# Fitting a nanobody to the loops and helix of a YdhG-like domain

This site posed a mixed chemical problem: leucines that needed a nonpolar partner sat beside charged side chains and exposed backbone, which are costly to bury without matching hydrogen bonds. The target was a YdhG-like domain-containing protein from a Bacteroidia bacterium. All structures and binding outcomes here were computed, not measured.

Target sequence: MNEKITDYIKNAPPGHREILEVLRGLILETVEGVVEEYKWRRPVFVKGSEFAYLRDASKHVALGFYKGHLLEDQKGLLEGEGIEMRHIKFHKLEDIDREQLKKWIAAASLG

Starting nanobody: DVQLVESGGGLVQPGGSLRLSCAASESLANFNVMAWYRQGPGEQRELVAVINSKGSTAYADSVKGRFTISRDNAKNMVYLLMSNLRPEDTAVYYCNRPNVDPWGQGTQVTVSS

Backbone model:
């Protein structure tokens, strides 16, 4: 567990803190051999290369995927205007669909 | 419903090559991401390779450098070129859109000396 990421989560507003904890846990349980790094002022998750990040924004928590253009998104839940990066926003714990996120996290971690 | 039919499997010696084909019943231009999966004996189905409509690809670590996914939208085909095959590549191989049911019958690849 990276101490800078733990501190990042603890410093988040209470509602965001719980979301961040669930998302961090889900990433670590889904992908074997993940390295946690704190860079670009946020938690970043690495397996070979950076594949995901967490961001505590003022009104939501974001889970981002650096290779988001390779994720299947039938419901149009992923946001982002760039060529590759996509993200999804969470305002409350009930927004977290663990089954869908596990699938995206696993696919995003491919090299 | 779109039908996806896998073919090209067979028995091959270690170090050999095979090209798997996936024929779609309708235009691949309707789909962004296509994928190959495999399922070995007693194992869960695992994601092997993905390709999007712009040709960007990604691979599982176990096959990177040995397998190449490609697509030909004009022929409604997705391919998996497998080279330097190993016994652990033995599996039924499936083509699909990621996380979409149902699955086809797949094509068996057996790598044995």
């Amino acid at each position: 567990m990276n101490e800078k990421i733990t501190d990042y989560i603890k410093n988040a507003p209470p509602g965001h803190r719980e979301i961040l904890e669930v998302l961090r846990g889900l990433i670590l349980e889904t992908v074997e051999g993940v390295v946690e790094e704190y860079k670009w002022r946020r938690p970043v998750f690495v397996k070979g290369s950076e594949f995901a990040y967490l961001r505590d924004a003022s009104k939501h928590v974001a889970l981002g995927f650096y290779k988001g253009h390779l994720l299947e998104d039938q419901k149009g839940l992923l946001e982002g205007e760039g060529i590759e990066m996509r993200h999804i926003k969470f305002h409350k714990l009930e927004d977290i669909d663990r089954e869908q996120l596990k699938k995206w996290i696993a696919a995003a971690s491919l090299g | 419903d779109v039908q996806l039919v896998e073919s090209g499997g067979g028995l091959v010696q270690p170090g050999g090559s095979l090209r798997l084909s996936c024929a779609a019943s309708e235009s691949l231009a309707n789909f962004n991401v296509m994928a190959w999966y495999r399922q070995g004996p007693g194992e869960q189905r695992e994601l092997v390779a993905v390709i999007n409509s712009k040709g960007s690809t990604a691979y599982a670590d176990s096959v990177k450098g040995r397998f190449t996914i490609s697509r030909d939208n004009a022929k409604n085909m997705v391919y998996l070129l497998m080279s330097n095959l190993r016994p652990e590549d033995t599996a039924v191989y499936y083509c699909n859109r990621p996380n979409v049911d149902p699955w086809g019958q797949g094509t068996q690849v057996t790598v044995s000396s």

Numbering is sequential along each chain, not an antibody scheme, and residues are the binder's unless marked as the target's. The nanobody began against the target's H69–E72 loop, a helix carrying K103 and A107, and the chain end at L110 and G111. Each round modified the baseline, the best design so far.

## CDR2 and its neighbouring loops

Round 1 tried N32→K/S56→A. N32 in CDR1 grazed the target's H69, and S56 in CDR2 grazed its H69 and L70. Incorporating the pair was predicted to reduce affinity. The variant had no reliable pose, and such faint original contacts did not explain why.

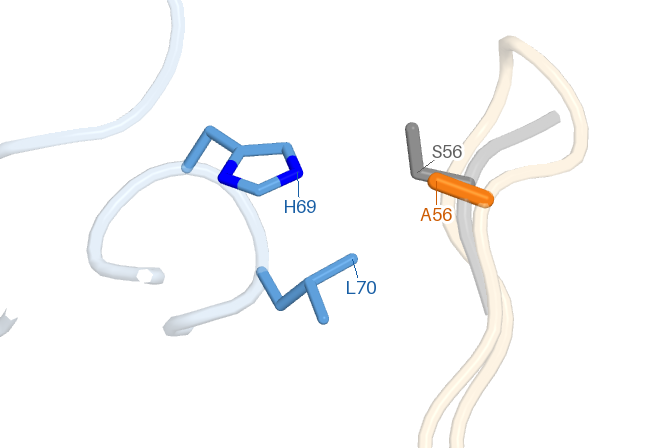
S56→A beside the target's H69 and L70, with the old side chain gray, the new one orange and target residues blue. Only one of the repeated predictions is pictured each time, with dashes for its possible hydrogen bonds; a bond that most other predictions lack is treated as absent in the text.

Round 2 made K54→G/S56→G/P98→G. K54 had no lasting contact, S56 sat at the fringe, and P98 in CDR3 rested on the target's E72. This form was predicted to grip less tightly. Its placement became uncertain, perhaps because the glycines loosened both loops.

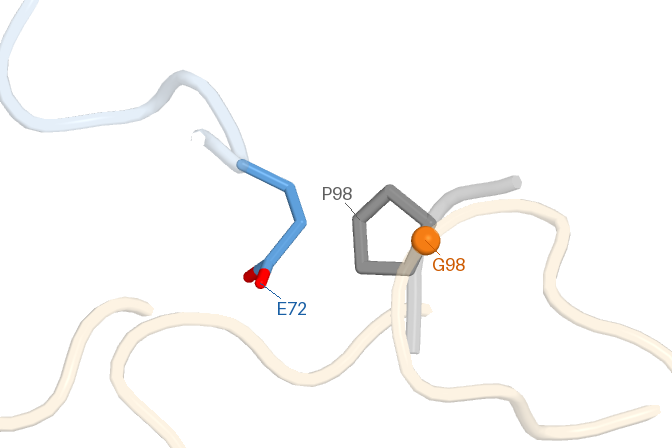
P98→G near the target's E72, overlaid on the baseline pose.

Round 3 introduced T57→I/A58→I in CDR2, where T57 brushed the target's L70 and A58 lay against its L110. Predicted binding strength shrank. No dependable pose emerged, though a branched side chain may have crowded the space alanine had occupied.

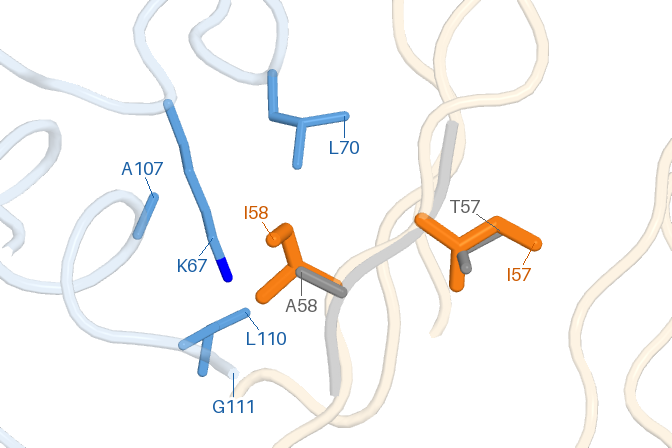
T57→I/A58→I on the baseline pose, among the target's K67, L70, A107, L110 and G111.

Round 4 combined N32→L/Y59→G/N99→L. N32 skimmed the target's H69, Y59 made a backbone-to-backbone hydrogen bond with its G111, and N99 leaned on its K103. With these substitutions, predicted affinity fell. The pose was unresolved; glycine could have made the backbone at 59 too mobile, but either leucine might also have been responsible.

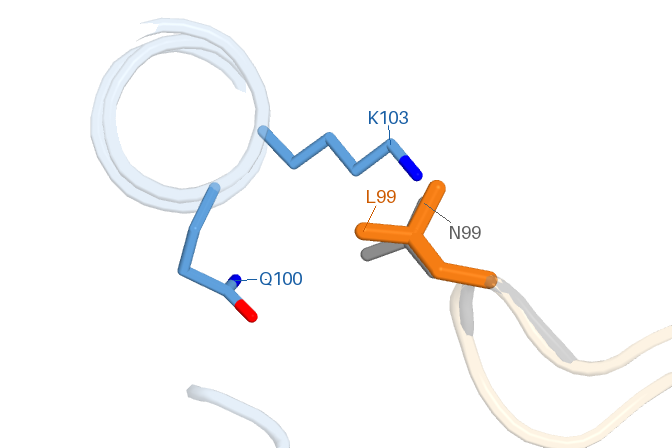
N99→L near the target's Q100 and K103, placed on the baseline pose.

## Around the target's L70, E72 and L110

Round 5 tested V33→T alone, at a CDR1 position touching the target's L70. Honestly, the mutant looked like a step backward in the prediction. It had no trustworthy pose. Threonine swaps a methyl for a hydroxyl, which may have weakened a nonpolar contact this particular baseline relied on.

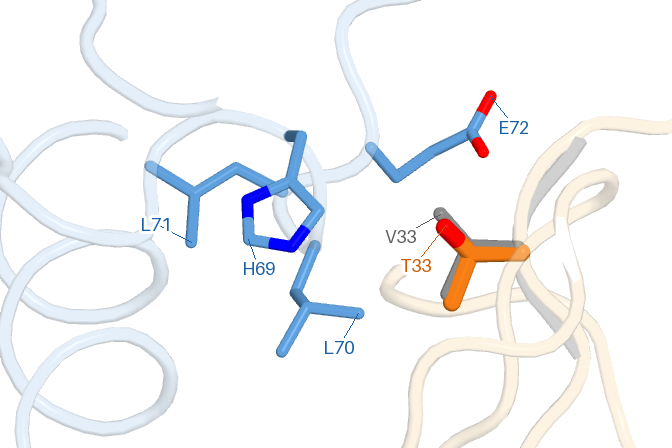
V33→T on the baseline pose, beside the target's H69, L70, L71 and E72.

Round 6 paired V33→I/R97→K. V33 met the target's L70, while R97 in CDR3 formed a salt bridge with its E72. For predicted binding, the pair was harmful. The pose became doubtful. Lysine keeps the charge but lacks arginine's reach and broad hydrogen-bonding head, although isoleucine's extra bulk was also a suspect.

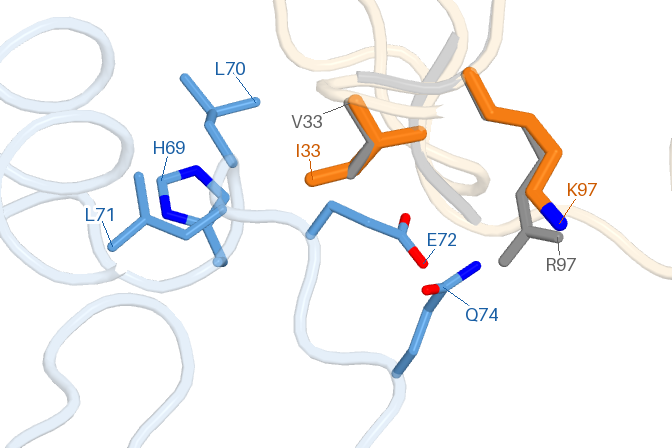
V33→I/R97→K overlaid on the baseline pose, with the target's H69, L70, L71, E72 and Q74.

Round 7 made only A58→G, removing the methyl that touched the target's L110. This was predicted to reduce affinity. No convincing pose remained, suggesting that the small contact, or alanine's stiffer backbone, mattered in the starting design.

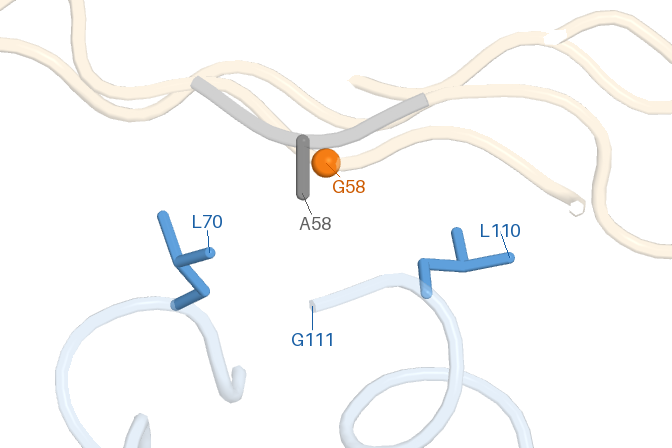
A58→G near the target's L70, L110 and G111.

Round 8 tried V50→I/T57→Y/R97→D. V50 in CDR2 contacted the target's L70 and L110, T57 grazed its L70, and R97 paired with its E72. The modelled variant gripped less tightly. It could not be placed reliably, and putting an acid opposite a glutamate was a plausible cause.

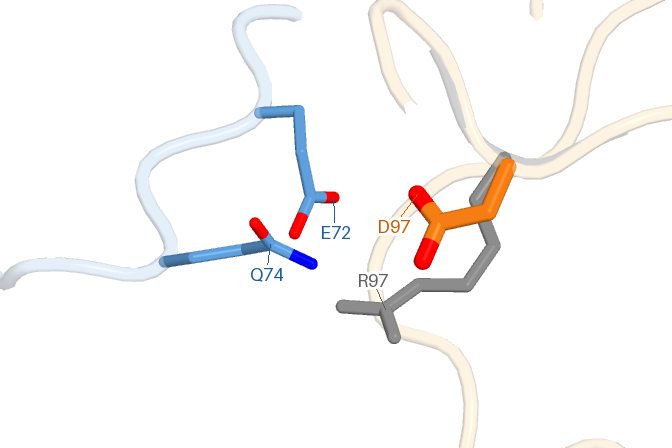
R97→D facing the target's E72 and Q74, shown on the baseline pose.

Round 9 brought together F31→I/A58→G/P98→Q. F31 in CDR1 had no consistent contact, A58 touched the target's L110, and P98 lay on its E72. For this variant, predicted binding strength grew, and it became the baseline.

Q98 hydrogen-bonded to the backbone of the target's L70 and E72 and nestled against its L71 and E72. I31 remained out of steady contact, G58 only skimmed the target, and R97's salt bridge lapsed. Glutamine's amide can satisfy exposed backbone as proline cannot, making it the likeliest contributor, especially since A58→G alone had lost ground. Its effect was not isolated, however.

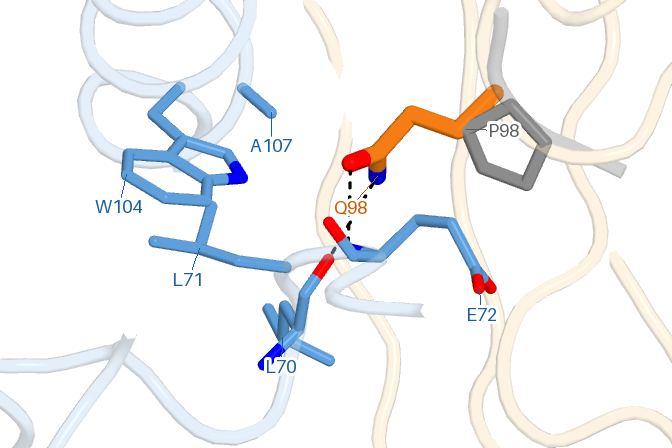
P98→Q among the target's L70, L71, E72, W104 and A107.

Round 10 revisited V33→T, with V33 now only brushing the target's L70, L71 and E72. Predicted affinity stayed about where it was, so valine was kept. T33 hydrogen-bonded to the target's E72, including through its own backbone, and R97's salt bridge returned. These gains may have merely repaid the cost of burying a hydroxyl. The contrast with round 5 showed how much the background mattered.

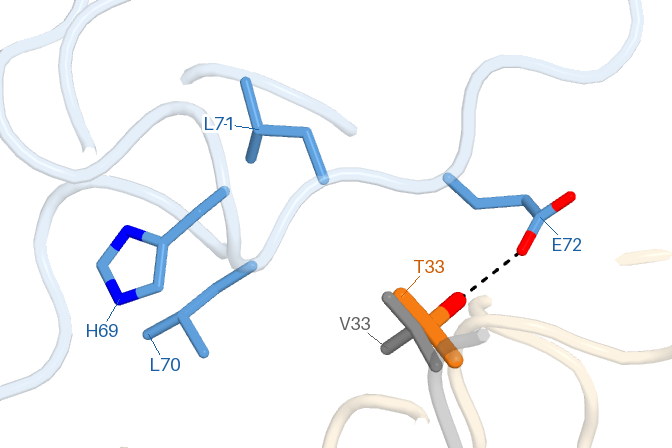
V33→T next to the target's H69, L70, L71 and E72.

## CDR2 and the target's chain end

Round 11 made N52→D/Y59→Q. N52 hydrogen-bonded to the backbone of the target's H69 and touched its L70, while Y59's backbone bonded to its G111. Frankly, the prediction looked like a large step backward. No credible pose was found. Aspartate lacks asparagine's side-chain donor and would bring charge beside a leucine, a possible explanation that the accompanying substitution left unproven.

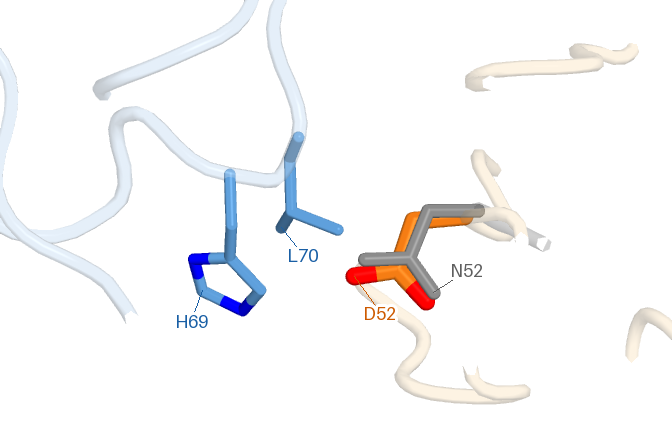
N52→D by the target's H69 and L70, superimposed on the baseline pose.

Round 12 tried V50→L/T57→P/R97→K. V50 sat against the target's L70 and L110, T57 grazed its L70 and G111, and R97 lightly touched its E72 and Q74. For predicted binding, the combination was very harmful. The pose was again uncertain. Proline may have distorted the strand, leucine may have overfilled valine's space, or lysine may have stood in poorly for arginine.

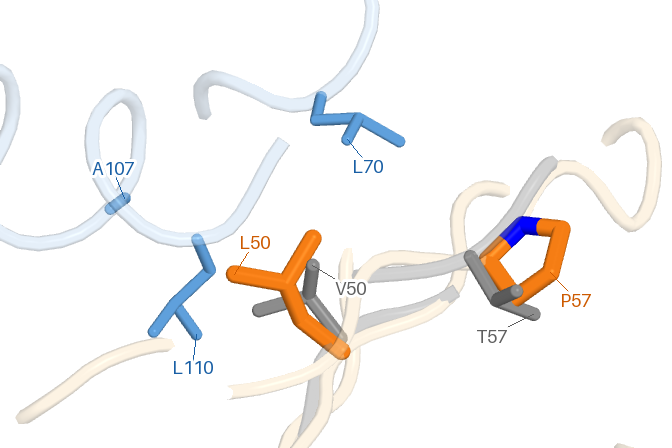
V50→L/T57→P near the target's L70, A107 and L110.

Round 13 introduced T57→I/Y59→D/N99→D. T57 skimmed the target's L70 and G111, Y59 held the backbone bond to its G111, and N99 touched its K103 and bonded to it through the binder backbone. Incorporating these was predicted to leave affinity essentially unaltered, and the baseline stayed. All those contacts survived, though framework K64 left the target's G111. Backbone bonds can outlast a side-chain swap, which probably explained the tolerance.

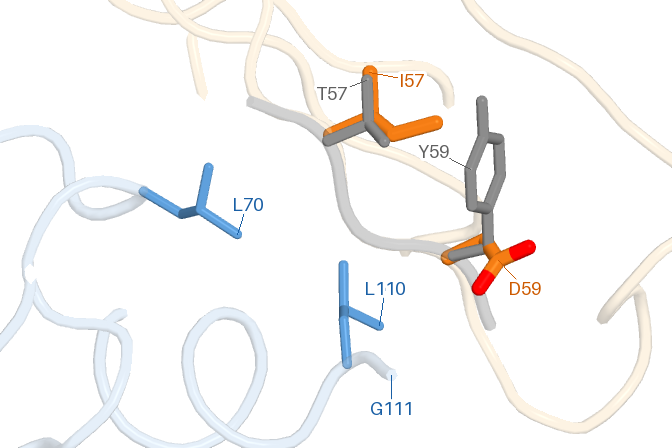
T57→I/Y59→D beside the target's L70, L110 and G111.

## CDR3, CDR1 and the loop–helix surface

Round 14 paired T57→Y/N99→G. T57 was marginal to the target's L70 and G111, and N99 had packing and a backbone bond with its K103. This form was predicted to grip more tightly and became the baseline.

Y57 only grazed the target's L70, while G99 kept the backbone bond without the packing. Elsewhere, R97 regained its salt bridge to the target's E72, and V100 settled against its Q74. Glycine may have let CDR3 reseat itself, though tyrosine's share could not be separated.

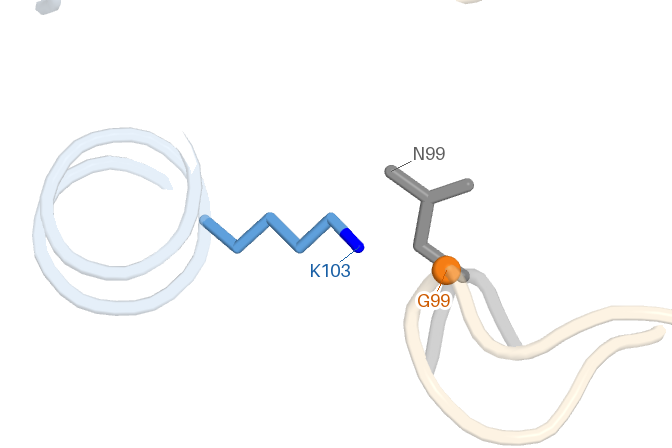
N99→G beside the target's K103.

Round 15 made N32→Q/S56→P. N32 brushed the target's H69 and L71, and S56 brushed its H69 and L70. Predicted binding strength shrank sharply. There was no reliable pose. The slight contacts did not account for this, but proline could have forced CDR2 out of shape.

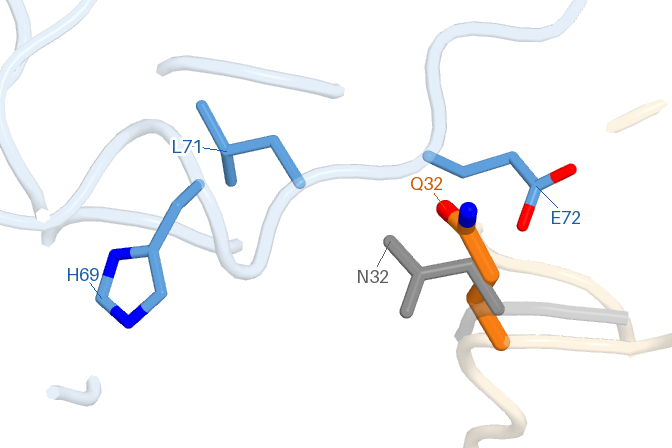
N32→Q near the target's H69, L71 and E72.

Round 16 tested R97→Y alone, replacing the residue that lay against the target's E72 and formed a salt bridge with it. With tyrosine, predicted affinity fell. Y97 made only glancing contact with the target's E72 and Q74. V33 gained a backbone bond to that glutamate, but Q98 lost its bond to the target's L70 and V100 left its Q74. Arginine thus appeared both to supply charge and to help position its neighbours.

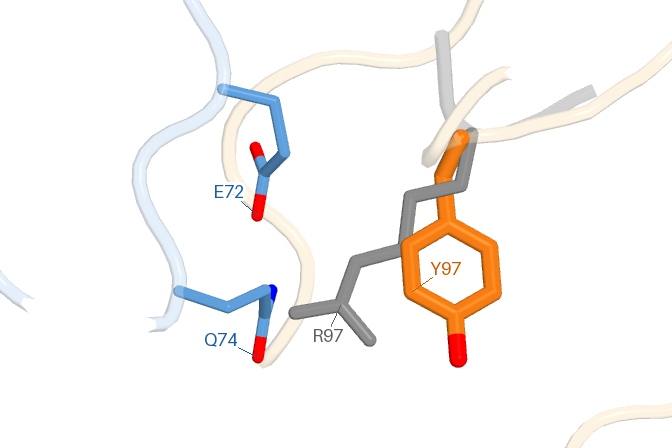
R97→Y opposite the target's E72 and Q74.

Round 17 tried N32→Y/Q98→H. N32 grazed the target's H69 and L71, while Q98 bonded to the backbone of its L70 and E72. Honestly, the modelled mutant looked like a step backward.

Y32 touched the target's H69 and bonded to its backbone, and V33 gained a backbone bond to its E72. H98 contacted the target's E72, K103, W104 and A107 but made none of glutamine's hydrogen bonds. R97's salt bridge disappeared, and V33 and N52 stopped packing against the target's L70. The new contacts apparently could not replace that network.

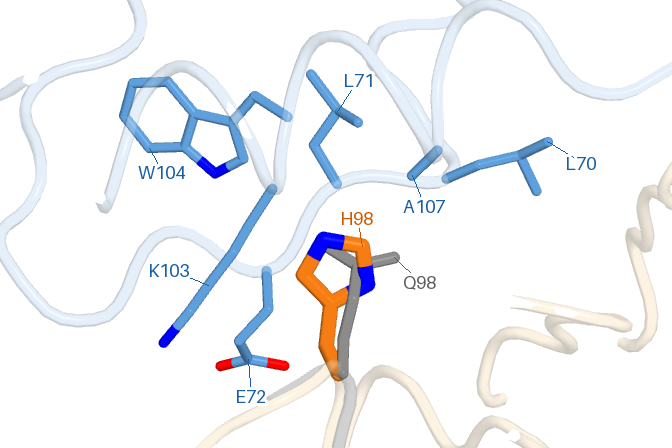
Q98→H among the target's L70, L71, E72, K103, W104 and A107.

Round 18 made V100→Y in CDR3, where valine had rested on the target's Q74. For predicted binding, the substitution was beneficial, and it entered the baseline.

Y100 lay against the target's E72, Q100 and K103, hydrogen-bonding to that glutamine and to the glutamate's backbone. V33 gained a backbone bond to the target's E72, while G99 lost its bond to the target's K103. Tyrosine's long ring and polar tip probably let it span loop and helix, which valine could not do.

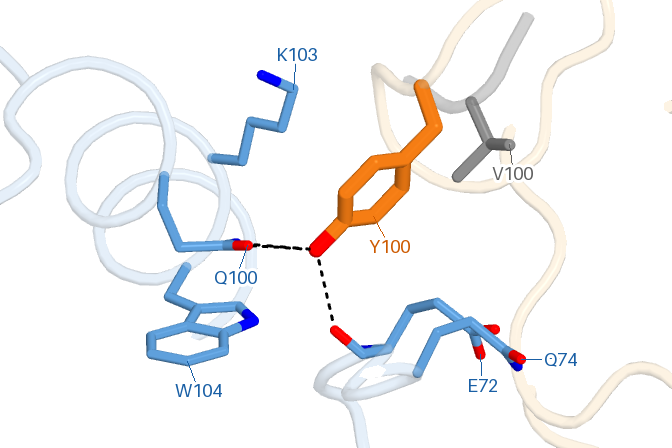
The binder's V100→Y with the target's E72, Q74, Q100, K103 and W104.

Round 19 combined V33→N/G58→N/R97→K. V33 lay along the target's L70, L71 and E72 with a backbone bond to the last, G58 skimmed its L70, L110 and G111, and R97 held the salt bridge. Incorporating these was predicted to reduce affinity greatly.

N33 hydrogen-bonded to the target's L71 backbone and E72, and N58 to its L110 backbone, but K97 made no salt bridge. Packing also vanished between L47 and the target's A106, K64 and its G111, and Y100 and its Q100. The added polar bonds seemingly could not offset the lost charge pairing and fit.

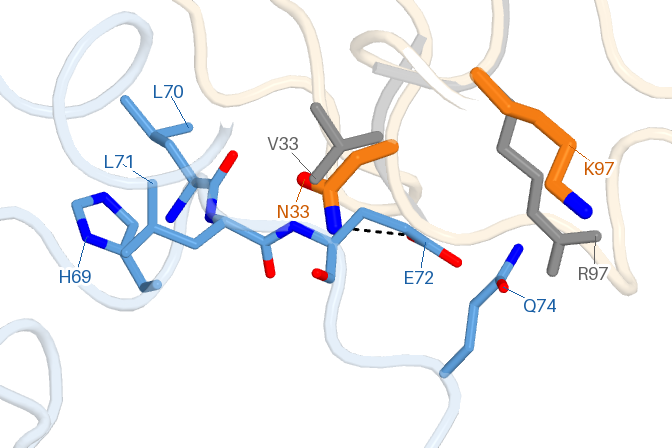
V33→N/R97→K beside the target's H69, L70, L71, E72 and Q74.

## What the target wants from a binder

The best design came from round 18 and carried F31→I/T57→Y/A58→G/P98→Q/N99→G/V100→Y. It had a confident modelled interface and was predicted to bind far better than the start.

Final sequence: DVQLVESGGGLVQPGGSLRLSCAASESLANINVMAWYRQGPGEQRELVAVINSKGSYGYADSVKGRFTISRDNAKNMVYLLMSNLRPEDTAVYYCNRQGYDPWGQGTQVTVSS

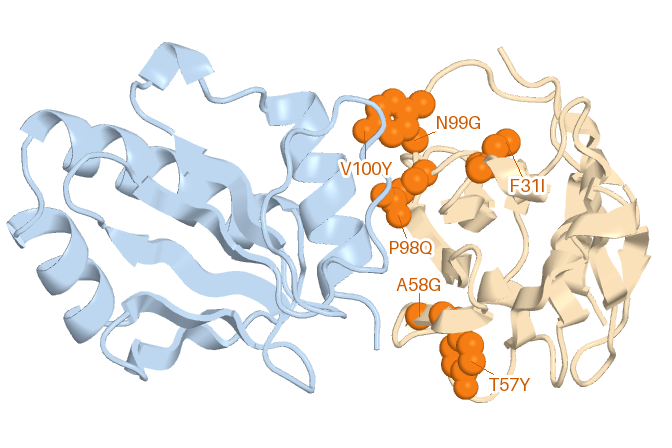
The final complex, with the target pale blue, the binder pale orange and side chains differing from the start as orange spheres.

The predictions favored a binder whose CDR3 surrounded the target's E72: arginine at 97 for the salt bridge, glutamine at 98 for the loop backbone, and tyrosine at 100 to reach the helix. Only positions 97 and 100 had support from single substitutions. Glycine at 99 accompanied a gain and may have given the loop room.

Nonpolar side chains covered the rest, with V33 and V50 on the target's L70, and V50 and framework L47 on its L110. N52 supplied an amide for the target's H69 backbone. At 59, the backbone bond to the target's G111 seemed to matter more than the ring, and position 57 tolerated bulk in later baselines.

The predictions argued against replacing R97, even with lysine, and against trading nonpolar fit for extra hydrogen bonds. Prolines at 56 or 57, an acid at 52, and larger residues at 50 or 58 appeared only in losing combinations, so they warranted caution without individual blame.